# Editing a minibinder against a Cuniculiplasma Rieske domain

The target, a Rieske domain-containing protein from Cuniculiplasma: MISVHNDGFDSKDRKRVQLDGEDITILKQNGKYFAFESKCPHKGGPLFLCRTLSDDRIMCPSHHIIFNLNNGDVLENPIPKTMGDYANCSKLKTYEVKINGEELEIIV

The starting binder, 87 residues long: SKEDIIESMKDVVEYMQNMPPEDIKSFDFEALFPSIEKLGMPKSEALVILKKARDILKNFPAKTEEQRKEKESNIKRAEAMIKEAEQ

The binder's first helix lies along the target's Arg51, Met59, Pro61 and Leu49. The following loop reaches the target's Arg16 and Pro46, and the second helix meets target residues Ser62 to His64.

Every structure and outcome here is computed, and none is measured. Each mutant edits the incumbent, the best binder so far, and is compared with it.

## D11P and Y15Q

In helix 1, binder Asp11 forms salt bridges with the target's Lys12 and Arg14, while Tyr15 rests on the target's Phe48 and Leu49. With only these edits, would binding stay the same?

Prediction: No, it would fall sharply.

The mutant finds no reliable pose. Proline removes the charge and may disrupt the helix, though Y15Q could also contribute.

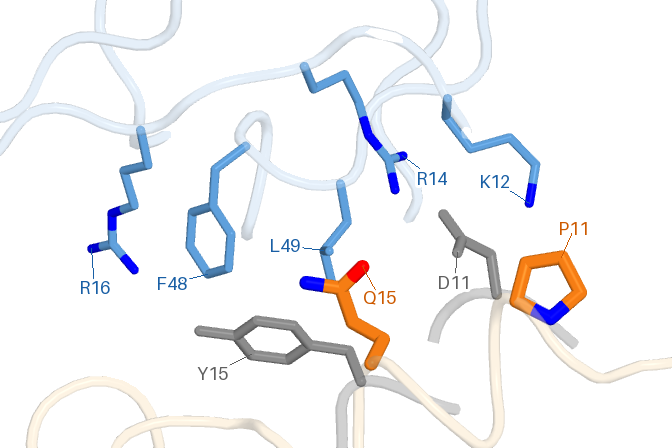
D11P and Y15Q near target Lys12, Arg14, Phe48 and Leu49, with old side chains gray, new ones orange and target residues blue. These views use one predicted model apiece and draw its polar contacts as dashes; the text goes by what most predictions agree on, which may be fewer bonds.

## S8M, V12Y, Y15F and L32D

Binder Ser8 grazes target Arg51, Met59 and Pro61. Val12 touches target Pro61, Tyr15 covers target Phe48 and Leu49, and Leu32 meets target Pro46, Pro61 and Ser62. Could these edits cost the binder some grip?

Prediction: Yes, the grip loosens greatly.

No convincing complex emerges. Extra bulk at 12 and a charge at 32 may both suit the nonpolar prolines poorly.

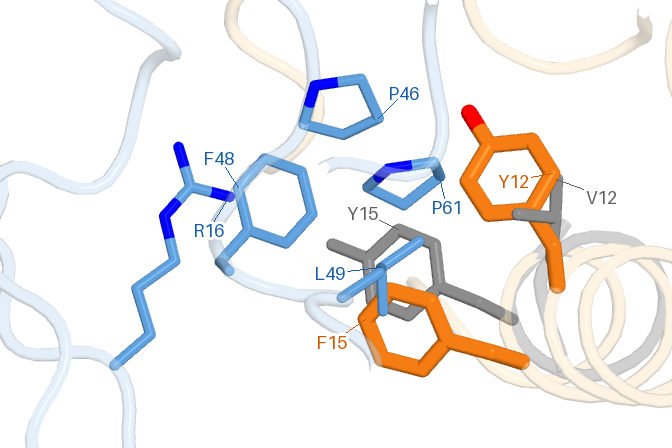
V12Y and Y15F near target Pro46, Phe48, Leu49 and Pro61.

## D4Q, D23Y, S26T and L32S

Binder Asp4 and Asp23 pair with target Arg51 and Arg16, respectively. Ser26 hydrogen-bonds to the target's Gly44 backbone, and Leu32 lies against target Pro46, Pro61 and Ser62. How do these edits affect binding strength?

Prediction: It drops steeply.

The binder's placement becomes uncertain. Removing two acids and a nonpolar side chain together is a plausible cause.

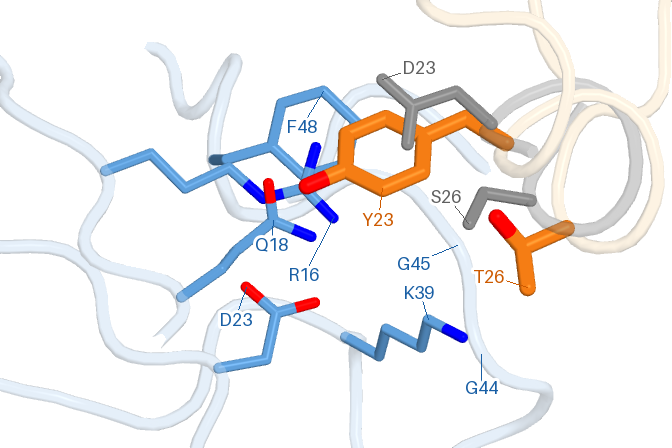
D23Y and S26T near target Arg16, Gly44 and Phe48.

## D11E and A31Y

Binder Asp11 bridges target Lys12 and Arg14, and Ala31, in helix 2, touches target Ser62 and His63. Would this mutant hurt the grip?

Prediction: Yes, it would weaken it considerably.

Glu11 keeps both salt bridges but comes close to the target's similarly charged Asp10. Tyr31 reaches target His63, Met83 and Tyr86, while binder Asp4 and Glu7 lose packing. Repulsion and a disturbed first helix may outweigh the new contacts.

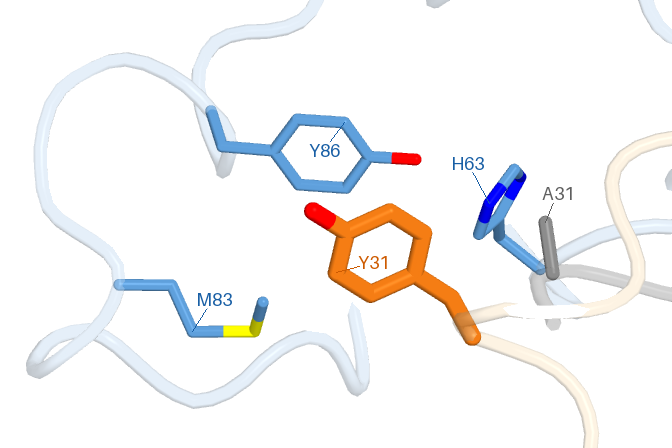
A31Y beside target His63, Met83 and Tyr86.

## V12A and Y15E

Binder Val12 sits on target Pro61, and Tyr15 on target Phe48 and Leu49. Do these edits favour or disfavour binding?

Prediction: They favour it, and this mutant becomes the incumbent.

Ala12 still touches Pro61. Glu15 retains Leu49 and forms a salt bridge with target Arg14, despite nearby target Asp10. The pose shifts: binder Ser8 and Asp11 engage target Arg51, and binder Met9 meets target His64, while Asp4 loses some packing and Asp11 gives up its bridge to target Lys12. Smaller side chains and rearranged charge pairs may seat the helix better.

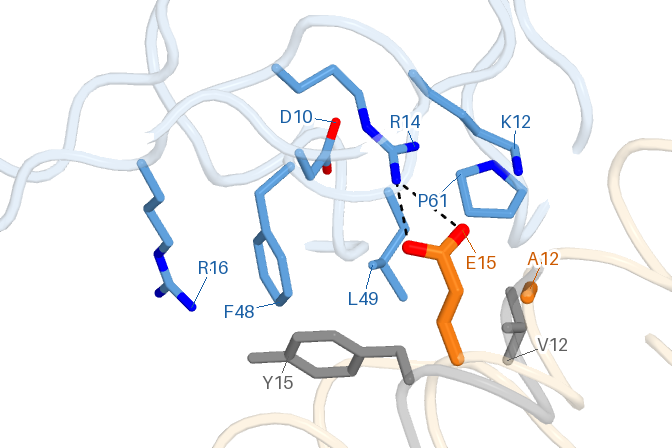
V12A and Y15E near target Asp10, Arg14, Leu49 and Pro61.

## E15D, M19Q, D23N and F27I

Binder Glu15 and Asp23 pair with target Arg14 and Arg16. In the loop, Met19 covers target Phe48 and Leu49, and Phe27 covers target Pro46, Pro61 and Ser62. Would binding be unchanged by these edits?

Prediction: No, it would decrease greatly.

There is no dependable pose. Shortening one acid, neutralising another and altering two nonpolar contacts could each contribute.

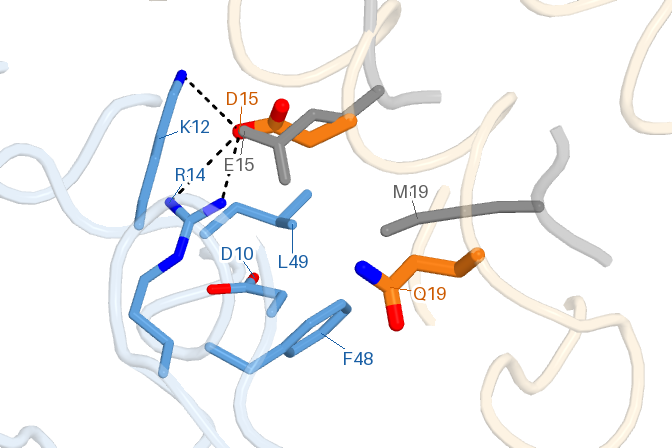
E15D and M19Q near target Arg14, Phe48 and Leu49.

## E15Q and S26G

Binder Glu15 pairs with target Arg14, and Ser26 now touches target Lys39. Could these edits loosen the grip?

Prediction: Yes, it loosens.

Gln15 keeps its contact with target Leu49 but offers Arg14 only a neutral hydrogen bond. Gly26 merely brushes the target around Gly44. The lost charge pair or a more flexible loop may be responsible.

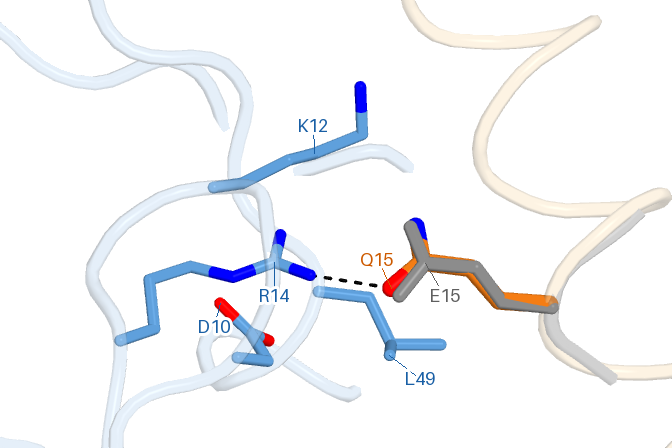
E15Q near target Asp10, Arg14 and Leu49.

## E15D and F27L

Binder Glu15 reaches target Arg14 and Leu49, while Phe27 lies on target Pro46, Pro61 and Ser62. What happens to binding strength?

Prediction: It falls a long way.

Although charge and nonpolar character are preserved, no clear pose is found. Aspartate's reach or leucine's smaller surface may be insufficient.

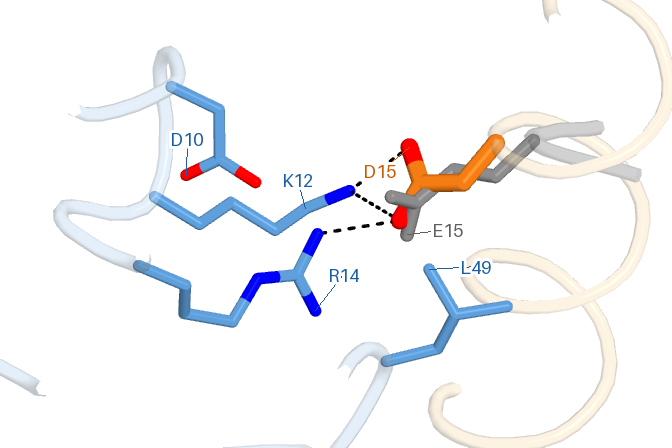
E15D near target Asp10, Arg14 and Leu49.

## D4Y, E7W, D23I and S35L

Binder Asp4 and Glu7 contact target Arg51, Asp23 pairs with target Arg16, and Ser35 skims target His64. Would this mutant harm the grip?

Prediction: Yes, severely.

The binder has no well-defined placement. Three acids facing arginines become bulky neutral residues, probably spoiling the charge match.

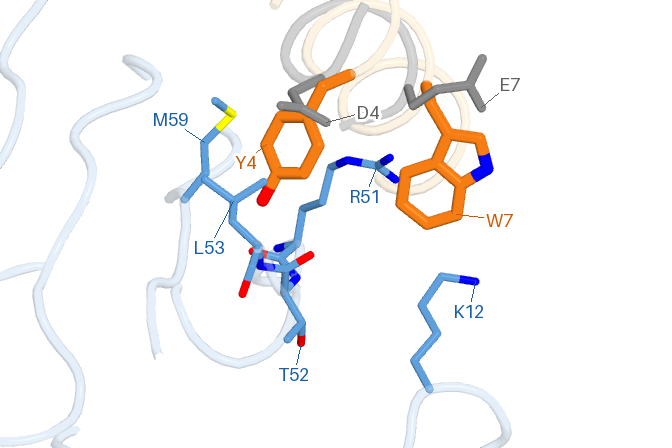
D4Y and E7W near target Arg51, Leu53 and Met59.

## S26N, A31Y, M81L and E84K

Binder Ser26 touches target Lys39, and Ala31 now only grazes target Ser62 and His63. Met81 and Glu84, in helix 4, make no lasting target contact. Is binding favoured or disfavoured?

Prediction: It is favoured, and all four edits pass into the new incumbent.

Asn26 hydrogen-bonds to the target's Gly44 backbone, and Tyr31 settles against target His63 and Ile79. Leu81 and Lys84 still lack steady contacts. The added bond and ring packing plausibly help, but neither is isolated. A31Y also appeared in the poorly performing D11E mutant, so context seems to matter.

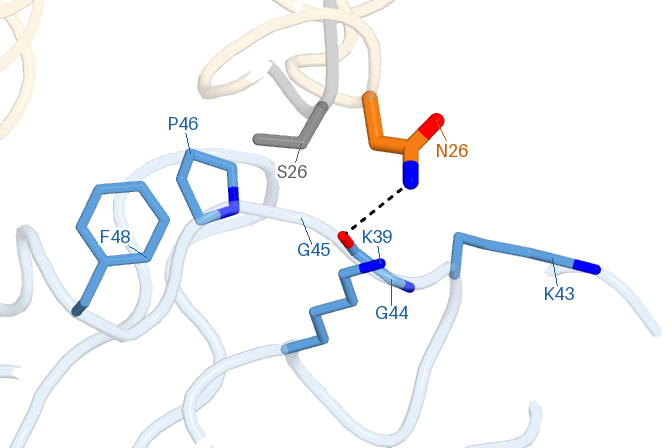
S26N near target Lys39, Gly44 and Pro46.

## I5V, E7V, D23N and Y31R

Binder Ile5 touches target Met59 and His64, Glu7 touches target Arg51, Asp23 pairs with target Arg16, and Tyr31 meets target His63 and Ile79. Would binding stay level after these edits?

Prediction: No, it would drop sharply.

The pose shifts. Val5 loses Met59, Val7 keeps Arg51, Asn23 disengages, and Arg31 swaps ring packing for a hydrogen bond to the target's Lys43 backbone. Binder Asp4 also loses its salt bridge, so the damage appears widespread.

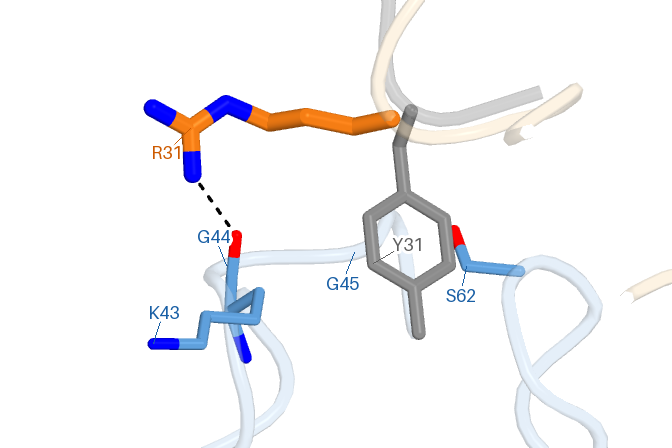
Y31R near target Lys43, Gly44 and Ser62.

## N26L and I56F

Binder Asn26 bonds to the target's Gly44 backbone, while Ile56, in helix 3, has no steady target contact. Could these edits cost some grip?

Prediction: Yes, a great deal.

Leu26 touches target Lys39, Gly44 and Gly45, and its backbone bonds to target Ser62, but binder Phe27 loses target Pro61 and Ser62. Leucine may displace the loop, or Phe56, still without target contacts, may disturb the fold.

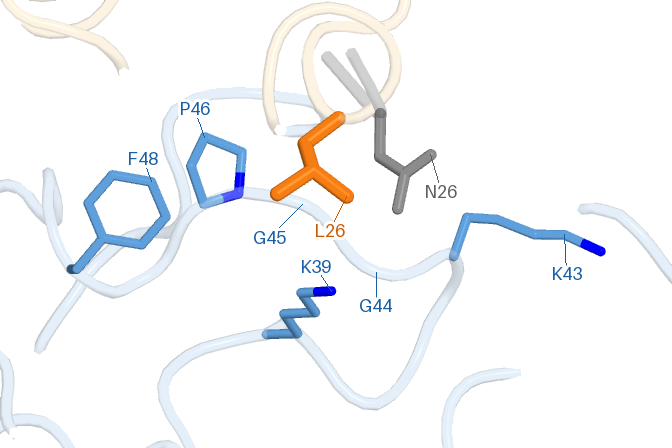
N26L near target Lys39, Gly44 and Gly45.

## I5V, M9Q, E15L and N26S

Binder Ile5 and Met9 both touch target His64, Glu15 pairs with target Arg14, and Asn26 bonds to target Gly44. What is the impact on binding strength?

Prediction: It decreases greatly.

Val5 and Gln9 keep their contacts. Leu15 touches only target Leu49, Ser26 rests on target Pro46, and binder Tyr31 loses target Ile79. The missing polar links at 15 and 26 are likely contributors.

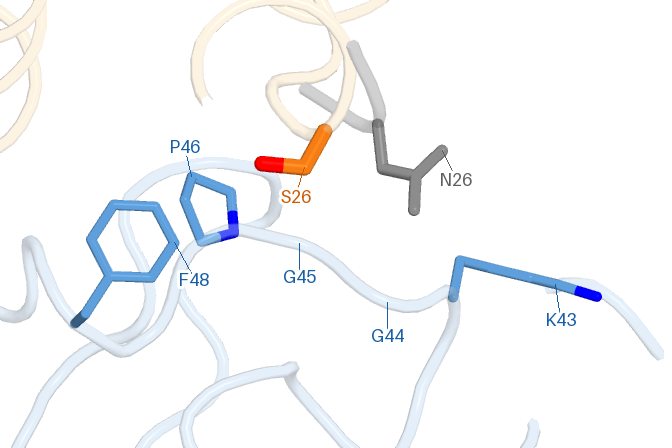
N26S near target Gly44, Gly45 and Pro46.

## M19D, D23E, Y31F and K38A

Binder Met19 covers target Phe48 and Leu49, Asp23 pairs with target Arg16, Tyr31 meets target His63 and Ile79, and Lys38 brushes target Pro80. Would this mutant hurt the grip?

Prediction: Yes, substantially.

No trustworthy complex forms. An acid at 19, facing a nonpolar patch, is one suspect among the four edits.

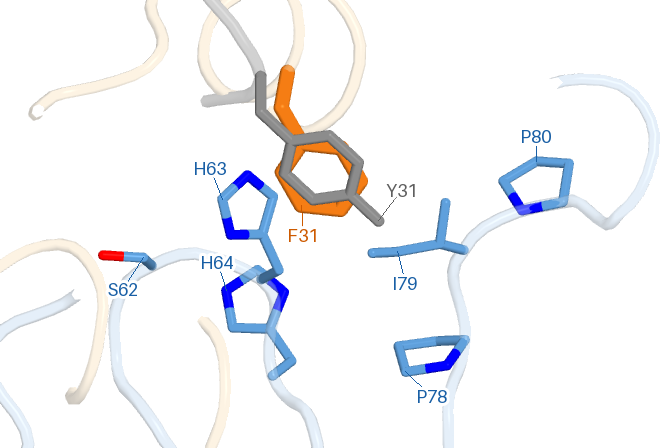
Y31F near target His63, Ile79 and Pro80.

## D11L and K38S

Binder Asp11 pairs with target Arg51 and touches target Lys12, while Lys38 lightly contacts target Pro80. Do these edits favour or disfavour binding?

Prediction: They strongly disfavour it.

The pose is unresolved. Since Lys38 makes so little contact, losing the acid between two basic residues seems the likelier cause.

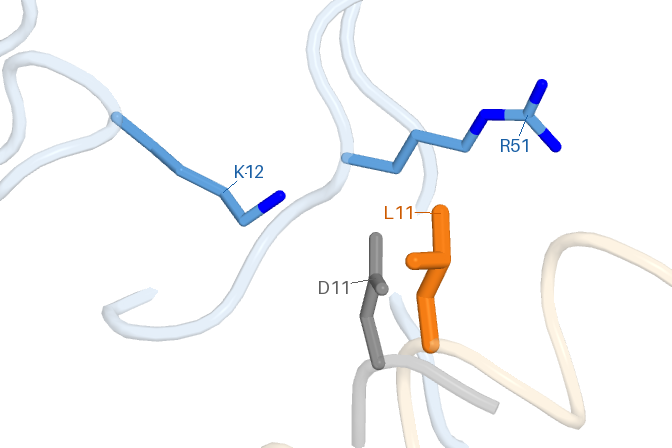
D11L near target Lys12 and Arg51.

## F27L and D28W

Binder Phe27 lies on target Pro46, Pro61 and Ser62, and its loop neighbour Asp28 hydrogen-bonds to target His63 and Tyr86. With only these edits, would binding remain the same?

Prediction: No, it would be far weaker.

The binder adopts a different pose, with Leu27 on target Leu49 and Trp28 lacking a steady partner. The original pair probably helps position the loop.

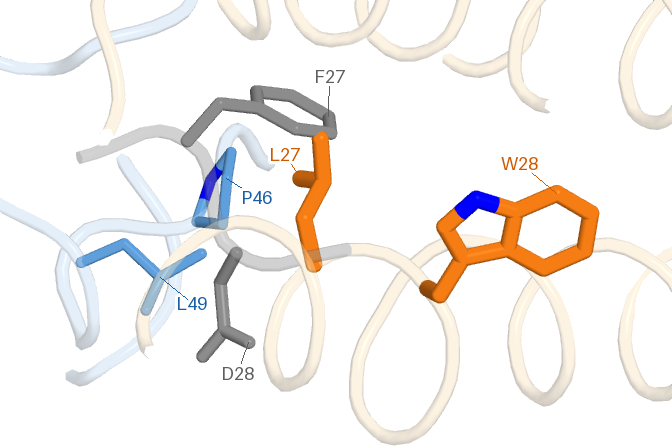
F27L and D28W near target Pro46 and Leu49.

## What this target wants

The best design carries V12A, Y15E, S26N, A31Y, M81L and E84K. It has a confidently modelled interface and is predicted to bind far better than the start.

Its sequence: SKEDIIESMKDAVEEMQNMPPEDIKNFDFEYLFPSIEKLGMPKSEALVILKKARDILKNFPAKTEEQRKEKESNIKRAEALIKKAEQ

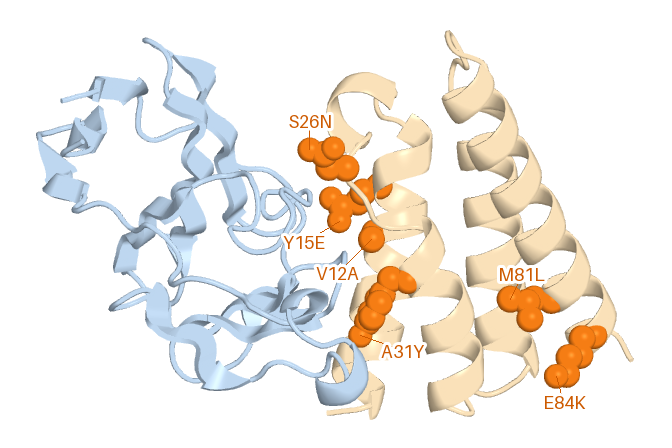
The final complex, with the target pale blue, the binder pale orange and side chains that differ from the start as orange spheres.

The predictions favour binder acids facing target arginines: Asp4 and Asp11 for Arg51, Glu15 for Arg14, and Asp23 for Arg16. They also favour nonpolar packing, with binder Ile5 and Met9 at target His64, Met19 on target Phe48 and Leu49, and Phe27 on target Pro46 and Pro61, alongside a small residue at binder position 12.

Further along the binder, the preferred set is Asn26 for the target's Gly44 backbone, Asp28 for target His63 and Tyr86, and Tyr31 against target His63 and Ile79.

The predictions argue against neutralising these acids, changing their length, shrinking Phe27 or putting charge against the nonpolar patches. Because every mutant combines edits, these preferences are inferences about side chains working together.